User: How does this minibinder sit on its target, an F5/8 type C domain-containing protein from a marine sediment metagenome?

Target: MPFDENLVLHDGTTITADISPTSLTRTNGSAVIDLGKTKVSGLYASLFTGEAMAEADDKMQVTIEESAAVASGWQEIARFPEVSAAQRERSLSFITSQRYIRAKIDITDDDGGGDFSLANVNILLGTSPENDVSQV

Starting design: SREAAARFFKEVLRVGGMAEQRDGILEMRSPNGKTLPMDADNATIESLREALAFFEDYVAIMAKIDPDSNDGRLARMAVNVLKFMLKEAEQ

A model of the two together, with the target as the first chain:
Amino acid sequence: MPFDENLVLHDGTTITADISPTSLTRTNGSAVIDLGKTKVSGLYASLFTGEAMAEADDKMQVTIEESAAVASGWQEIARFPEVSAAQRERSLSFITSQRYIRAKIDITDDDGGGDFSLANVNILLGTSPENDVSQV
Amino acid sequence: SREAAARFFKEVLRVGGMAEQRDGILEMRSPNGKTLPMDADNATIESLREALAFFEDYVAIMAKIDPDSNDGRLARMAVNVLKFMLKEAEQ
Repeated sequence: MPFDENLVLHDGTTITADISPTSLTRTNGSAVIDLGKTKVSGLYASLFTGEAMAEADDKMQVTIEESAAVASGWQEIARFPEVSAAQRERSLSFITSQRYIRAKIDITDDDGGGDFSLANVNILLGTSPENDVSQV
Repeated sequence: SREAAARFFKEVLRVGGMAEQRDGILEMRSPNGKTLPMDADNATIESLREALAFFEDYVAIMAKIDPDSNDGRLARMAVNVLKFMLKEAEQ
């Protein structure tokens, strides 16, 4: 069942730190998505990155999580391949048993330095697998 | 790749109800009733610039009407992808 009100998991705001949304209000480009009910199927997420990472050892992991509550109880249901280069489109299909969905974004600098900055990261929540969701 | 960006752009517009595709042409619509046709799979630099201006205006309109709208956020995402496509085309 489509839910039209907030189909943007991340809106392209520059990512400089880990993002784990715990609110329906958008913060740093991301928000929790309220599907309005449980057991929604036919969902997919699409990731498009339009910029290259600033450093060669920077990495980003985007994980789709579900929860029964907005603020807590988040559990992974799908994950994108780790991003170590930009400008790729990827899609994931998933099923959720819970009402709330988010994209959890975790960044890593292998040196342990915290100067990660990646602009133009776009994560869309869709309800149709008409696009090439198996193209990995 | 340009193909991946075009696919993502079309998905943004489809999810947002911002265009209908007929015979391979996107018929894009603005909240103020303007329309713009575009062939996203065979876009030229000029057509990319026109589409970019179209969605930047879309974003500006939505910022005044409803700054927290899903439509405004999807329009910004379209801008983001069009900027990538234009940068690729100009190199």

Reply: It binds through helices 1 and 3 in the model. Binder F8, on helix 1, nestles among target strand residues S46, F48, E89, N122 and L124. Helix 3 runs from the target loop around V8 to target F48 and G50. All structures and binding changes here are computed predictions, not measurements. Residues are the binder's unless marked as the target's.

User: What does L36Q/L74M do?

Reply: Computed binding goes up, and both substitutions are kept. On helix 3, L74 touches only target V8, while the longer methionine also reaches target L124. That added hydrophobic contact may explain the gain, though Q36, on a strand off the interface, could contribute.

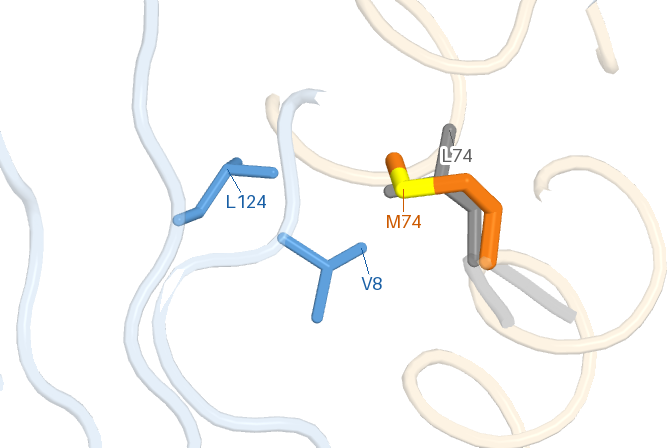
L74->M beside target V8 and L124, with the old side chain gray, the new one orange and target residues blue. These views use one predicted model apiece and draw its polar contacts as dashes; the description keeps to bonds found in a majority of the models.

User: And adding V12I/R73K?

Reply: This variant is a much poorer predicted binder. Either residue at position 12 only grazes target L124, and lysine, like arginine, puts a positive charge beside target R26. Such similar contacts don't explain the drop.

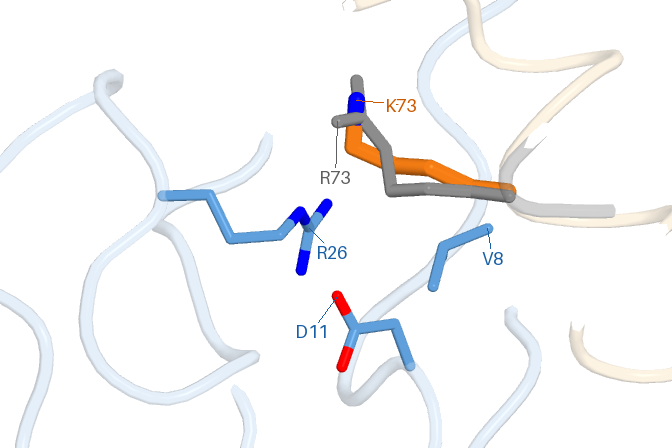
R73->K near target V8, D11 and R26.

User: What about F8A/N80V?

Reply: Computed binding falls sharply, and the binder cannot be placed reliably. Alanine lacks F8's broad ring, and valine cannot reproduce N80's side-chain hydrogen bond to target N122. Either loss could be responsible.

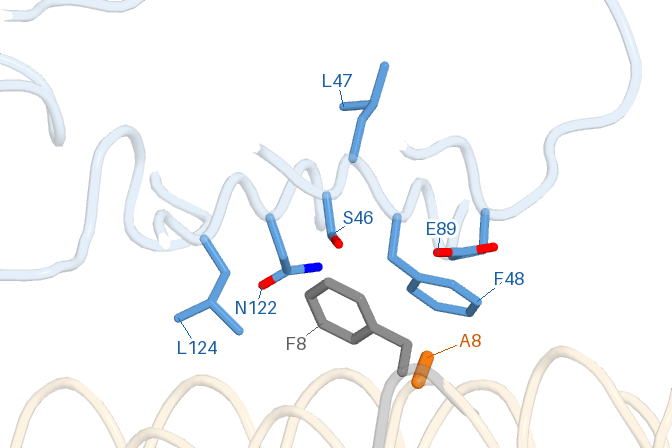
F8->A, laid onto the earlier pose, among target S46, F48 and L124.

User: How does R73N/M77V fare?

Reply: It is expected to enhance affinity and becomes the best design so far. N73 hydrogen-bonds to target N6 and touches target V8, while V77 keeps methionine's partners. Removing arginine plausibly relieves repulsion from target R26, which now forms a salt bridge with binder D68, but neither substitution is tested alone.

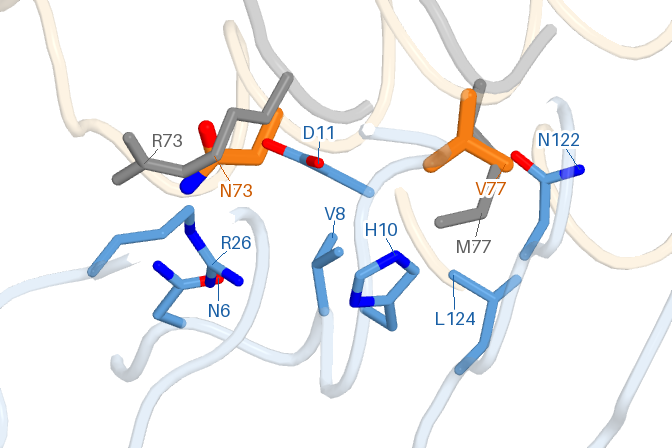
R73->N/M77->V with target N6, V8, R26, N122 and L124.

User: What happens with F8I/N70R?

Reply: Predicted affinity drops steeply, and the binder shifts. Of the ring's partners, I8 retains only target F48 and E89. R70 loses asparagine's hydrogen bond to the backbone of target L7, so both helices appear less well anchored.

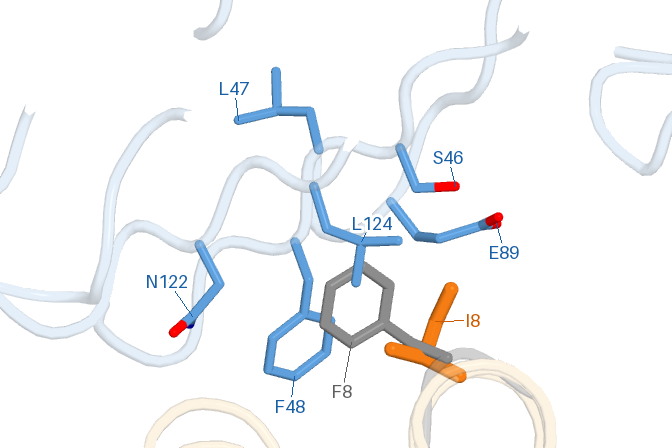
F8->I among target S46, F48, E89 and L124.

User: And N73R/M74I/V77M?

Reply: Computed binding goes down. R73 returns a positive charge to target R26's vicinity, and D68's salt bridge disappears. Branched I74 only brushes target V8 and L124. M77 adds contact with target I123, apparently without compensating.

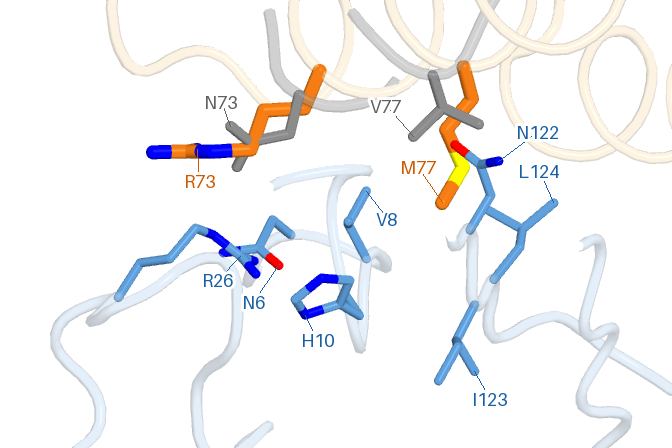
N73->R/V77->M near target V8, R26, I123 and L124.

User: What about A5S/F8R/F84L?

Reply: The variant is a poorer predicted binder. It sits differently, with positions 5 and 84 both leaving target F48. R8 forms a salt bridge with target E89 but gives up target S46, N122 and L124, suggesting that a charge pair cannot replace broad packing here.

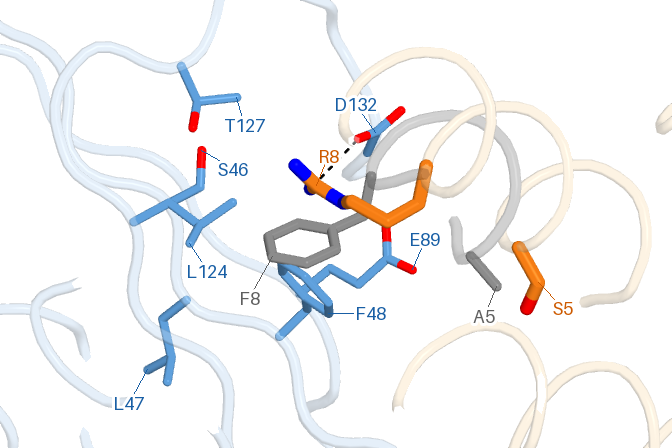
A5->S/F8->R near target S46, F48 and E89.

User: What does N32D/P67A/N73R do?

Reply: It is expected to reduce affinity. Loop positions 32 and 67 make no lasting target contact before or after. R73 loses the hydrogen bond to target N6 and approaches target R26, whose salt bridge with D68 again breaks, consistent with unfavorable charge at 73.

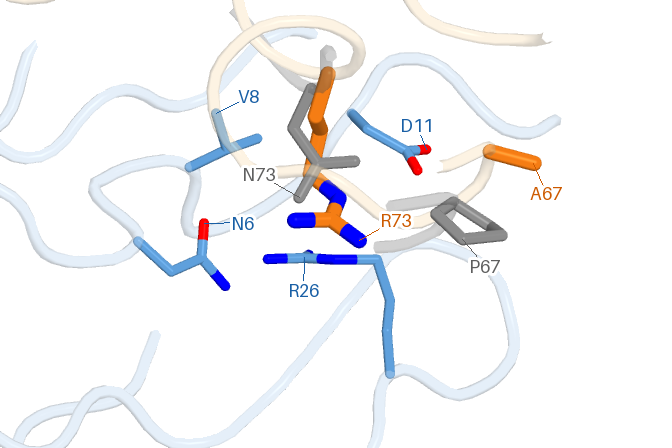
P67->A/N73->R with target N6, V8, D11 and R26.

User: And F8K/R14N/D68N?

Reply: Computed binding goes far down. K8 hydrogen-bonds to target S46 but packs against target F48 alone. N14 loses arginine's hydrogen bond to target Y44, and neutral N68 loses the salt bridge to target R26. These costs cannot be separated.

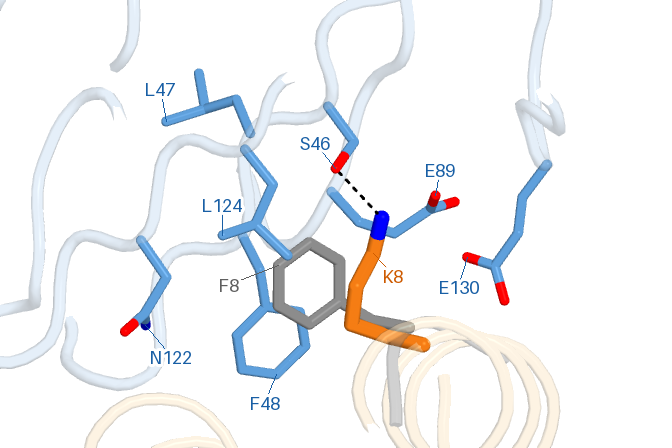
F8->K among target S46, F48, E89 and L124.

User: How does E11D/F84L compare?

Reply: It is a poorer predicted binder than the best design so far. The shorter aspartate loses E11's hydrogen bond to target Y44 and lies near target E89, where the negative charges probably repel. L84 keeps contact with target F48 and G50, while K87's salt bridge to target E51 disappears.

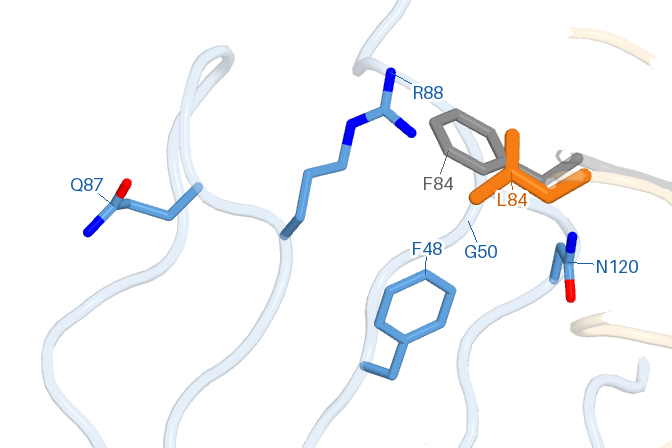
F84->L beside target F48, G50 and R88.

User: What about E11K/N80Q/F84W?

Reply: A large loss of affinity is expected, with no dependable placement of the binder. The variant reverses E11's charge, lengthens hydrogen-bonding N80 and enlarges the ring facing target F48 and G50. Any of these might disturb the fit.

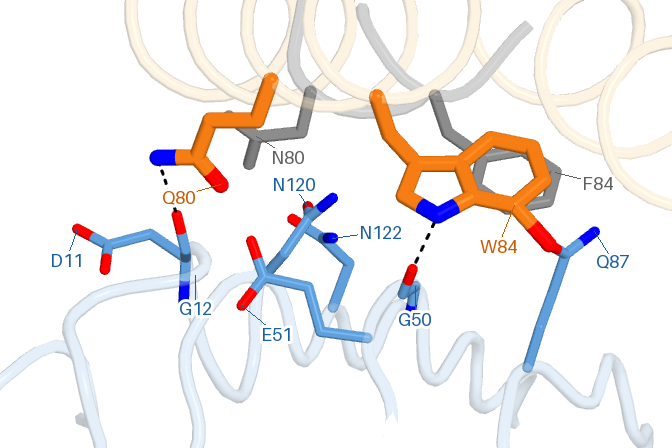
N80->Q/F84->W near target D11, G50, N120 and N122.

User: And A4Y/E11W/R14T?

Reply: Computed binding declines. Unlike alanine, Y4 hydrogen-bonds to the target backbone at L47 and R90, and W11 lies against target S46, L124 and G126. However, the hydrogen bonds from E11 and R14 to target Y44 both vanish, which may outweigh those gains.

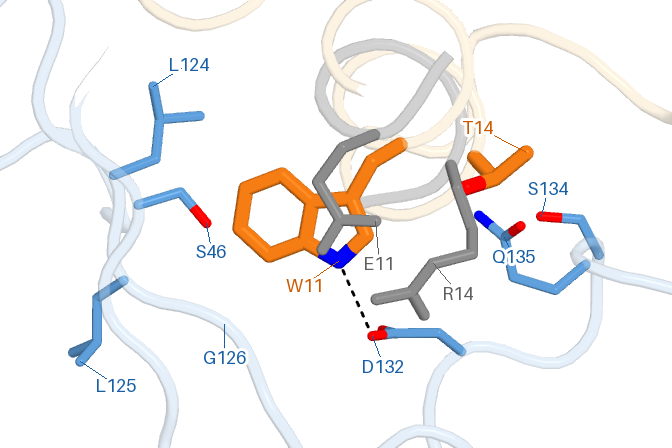
E11->W/R14->T near target S46, L124 and G126.

User: What happens with M18L/P37K/G72T?

Reply: This is a better predicted binder, and all three substitutions carry forward. None of these positions steadily touches the target, before or after. Elsewhere, D68 gains a backbone hydrogen bond to target N6, and M74 reaches target L7. The effect seems indirect, and the contacts don't reveal its source.

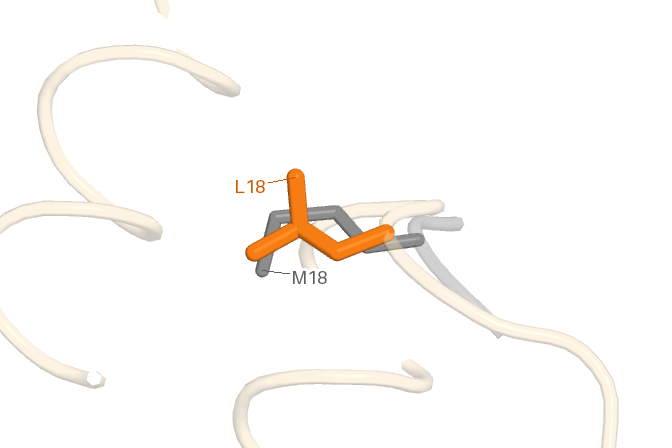
M18->L, with no target residue near enough to draw.

User: And F8L/N73V/M74F?

Reply: Predicted affinity falls greatly, and the model finds no convincing arrangement. Leucine removes F8's ring, valine makes position 73 nonpolar, and rigid phenylalanine may fit target L7, V8 and L124 less well than flexible methionine. The cause remains uncertain.

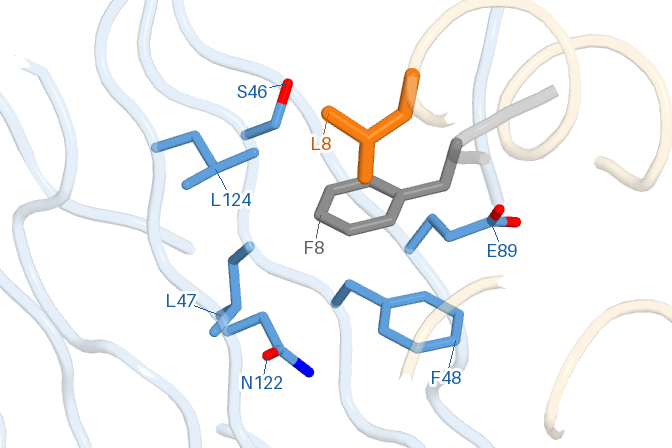
F8->L among target S46, F48, N122 and L124.

User: What does N70E/V77M do?

Reply: It makes a much poorer predicted binder. E70 gains a salt bridge to target R26 but loses the hydrogen bond to target L7's backbone, and D68 and M74 also lose contacts with that loop. M77 keeps valine's partners. Close fit to the loop may matter more than added attraction.

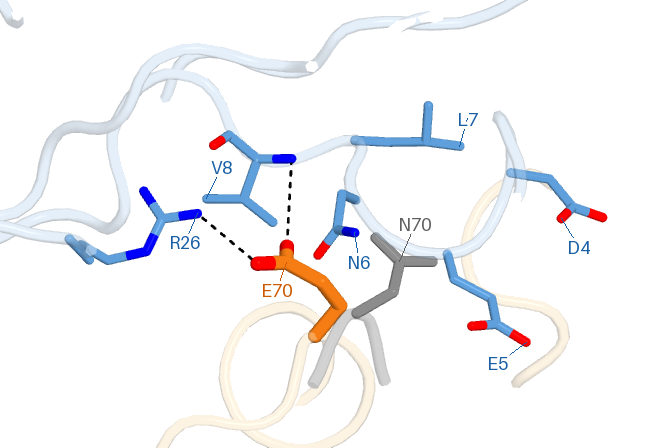
N70->E beside target E5, N6, L7 and R26.

User: How about R7T/N73L?

Reply: Computed binding goes down. Short, neutral T7 cannot keep arginine's salt bridge to target E89, a plausible cost, even though L73 extends its contacts from target V8 to target D11 and R26.

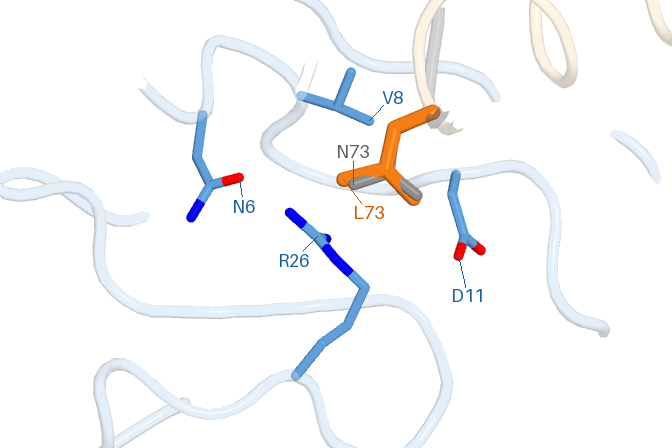
N73->L near target V8, D11 and R26.

User: And E11M/N73L/N80H?

Reply: This is expected to reduce affinity greatly, leaving the binding geometry uncertain. Methionine lacks E11's polar group for target Y44, and bulkier histidine may disrupt N80's hydrogen bonds with target D11, N120 and N122. L73's share is unknown.

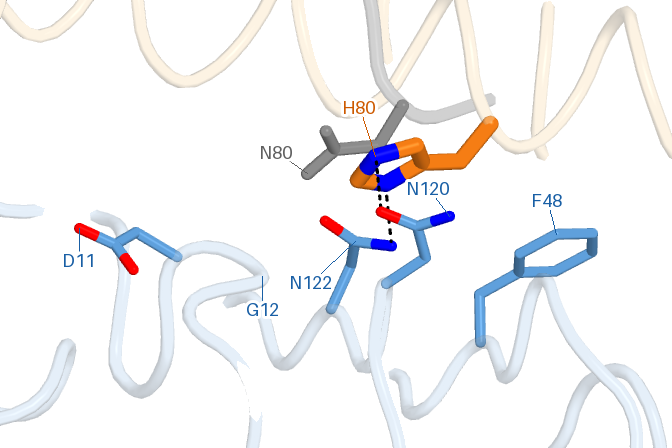
N80->H near target D11, N120 and N122.

User: What about G17K/A63G/M74I?

Reply: It is a poorer predicted binder. K17 adds a salt bridge to target D4, but I74 keeps only target V8, losing target L7 and L124, probably through shorter reach. G63, off the interface, might also loosen helix 2.

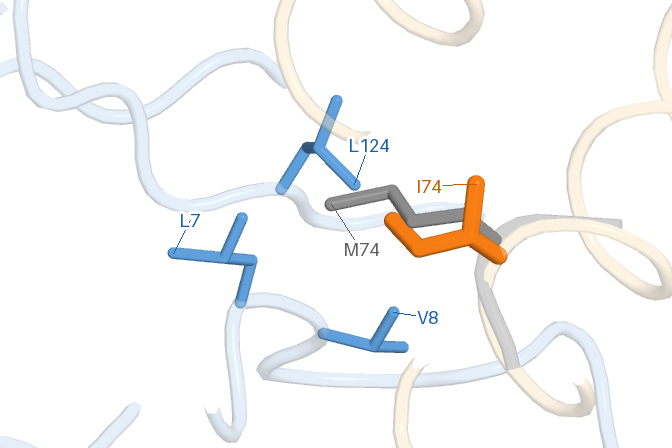
M74->I beside target L7, V8 and L124.

User: Which design is best overall, and what does this target want?

Reply: The best carries M18L/L36Q/P37K/G72T/R73N/L74M/M77V and is a far better predicted binder than the start.

Final design: SREAAARFFKEVLRVGGLAEQRDGILEMRSPNGKTQKMDADNATIESLREALAFFEDYVAIMAKIDPDSNDTNMARVAVNVLKFMLKEAEQ

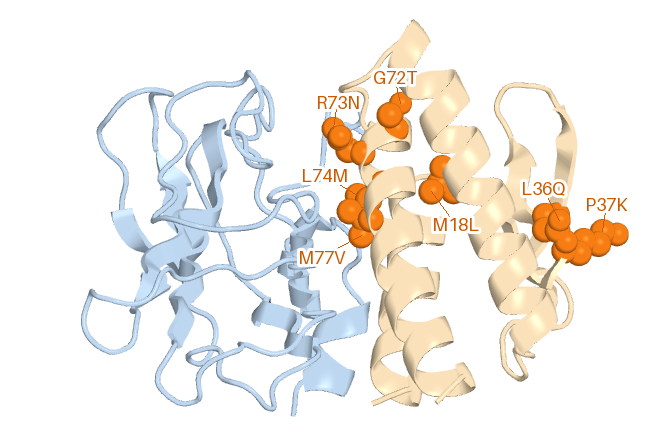
The final complex, with the target pale blue, the binder pale orange and side chains that differ from the start as orange spheres.

Because substitutions come in groups, individual preferences are inferences. The predictions favor a hydrophobic center: aromatic F8 spanning target F48 and L124, with A5, V81 and F84 also against target F48, and flexible M74 and compact V77 over target V8. Every variant replacing F8 does worse.

Around that center, they favor specific polar partners: positive R7 for target E89, E11 and R14 for target Y44, negative D68 for target R26, and asparagines at 70 for target L7's backbone and at 80 for target D11, N120 and N122. Position 73 does best with small, neutral asparagine. They argue against positive charge beside target R26, isoleucine at 74, and trading established hydrogen bonds or broad packing for extra bulk or a new salt bridge.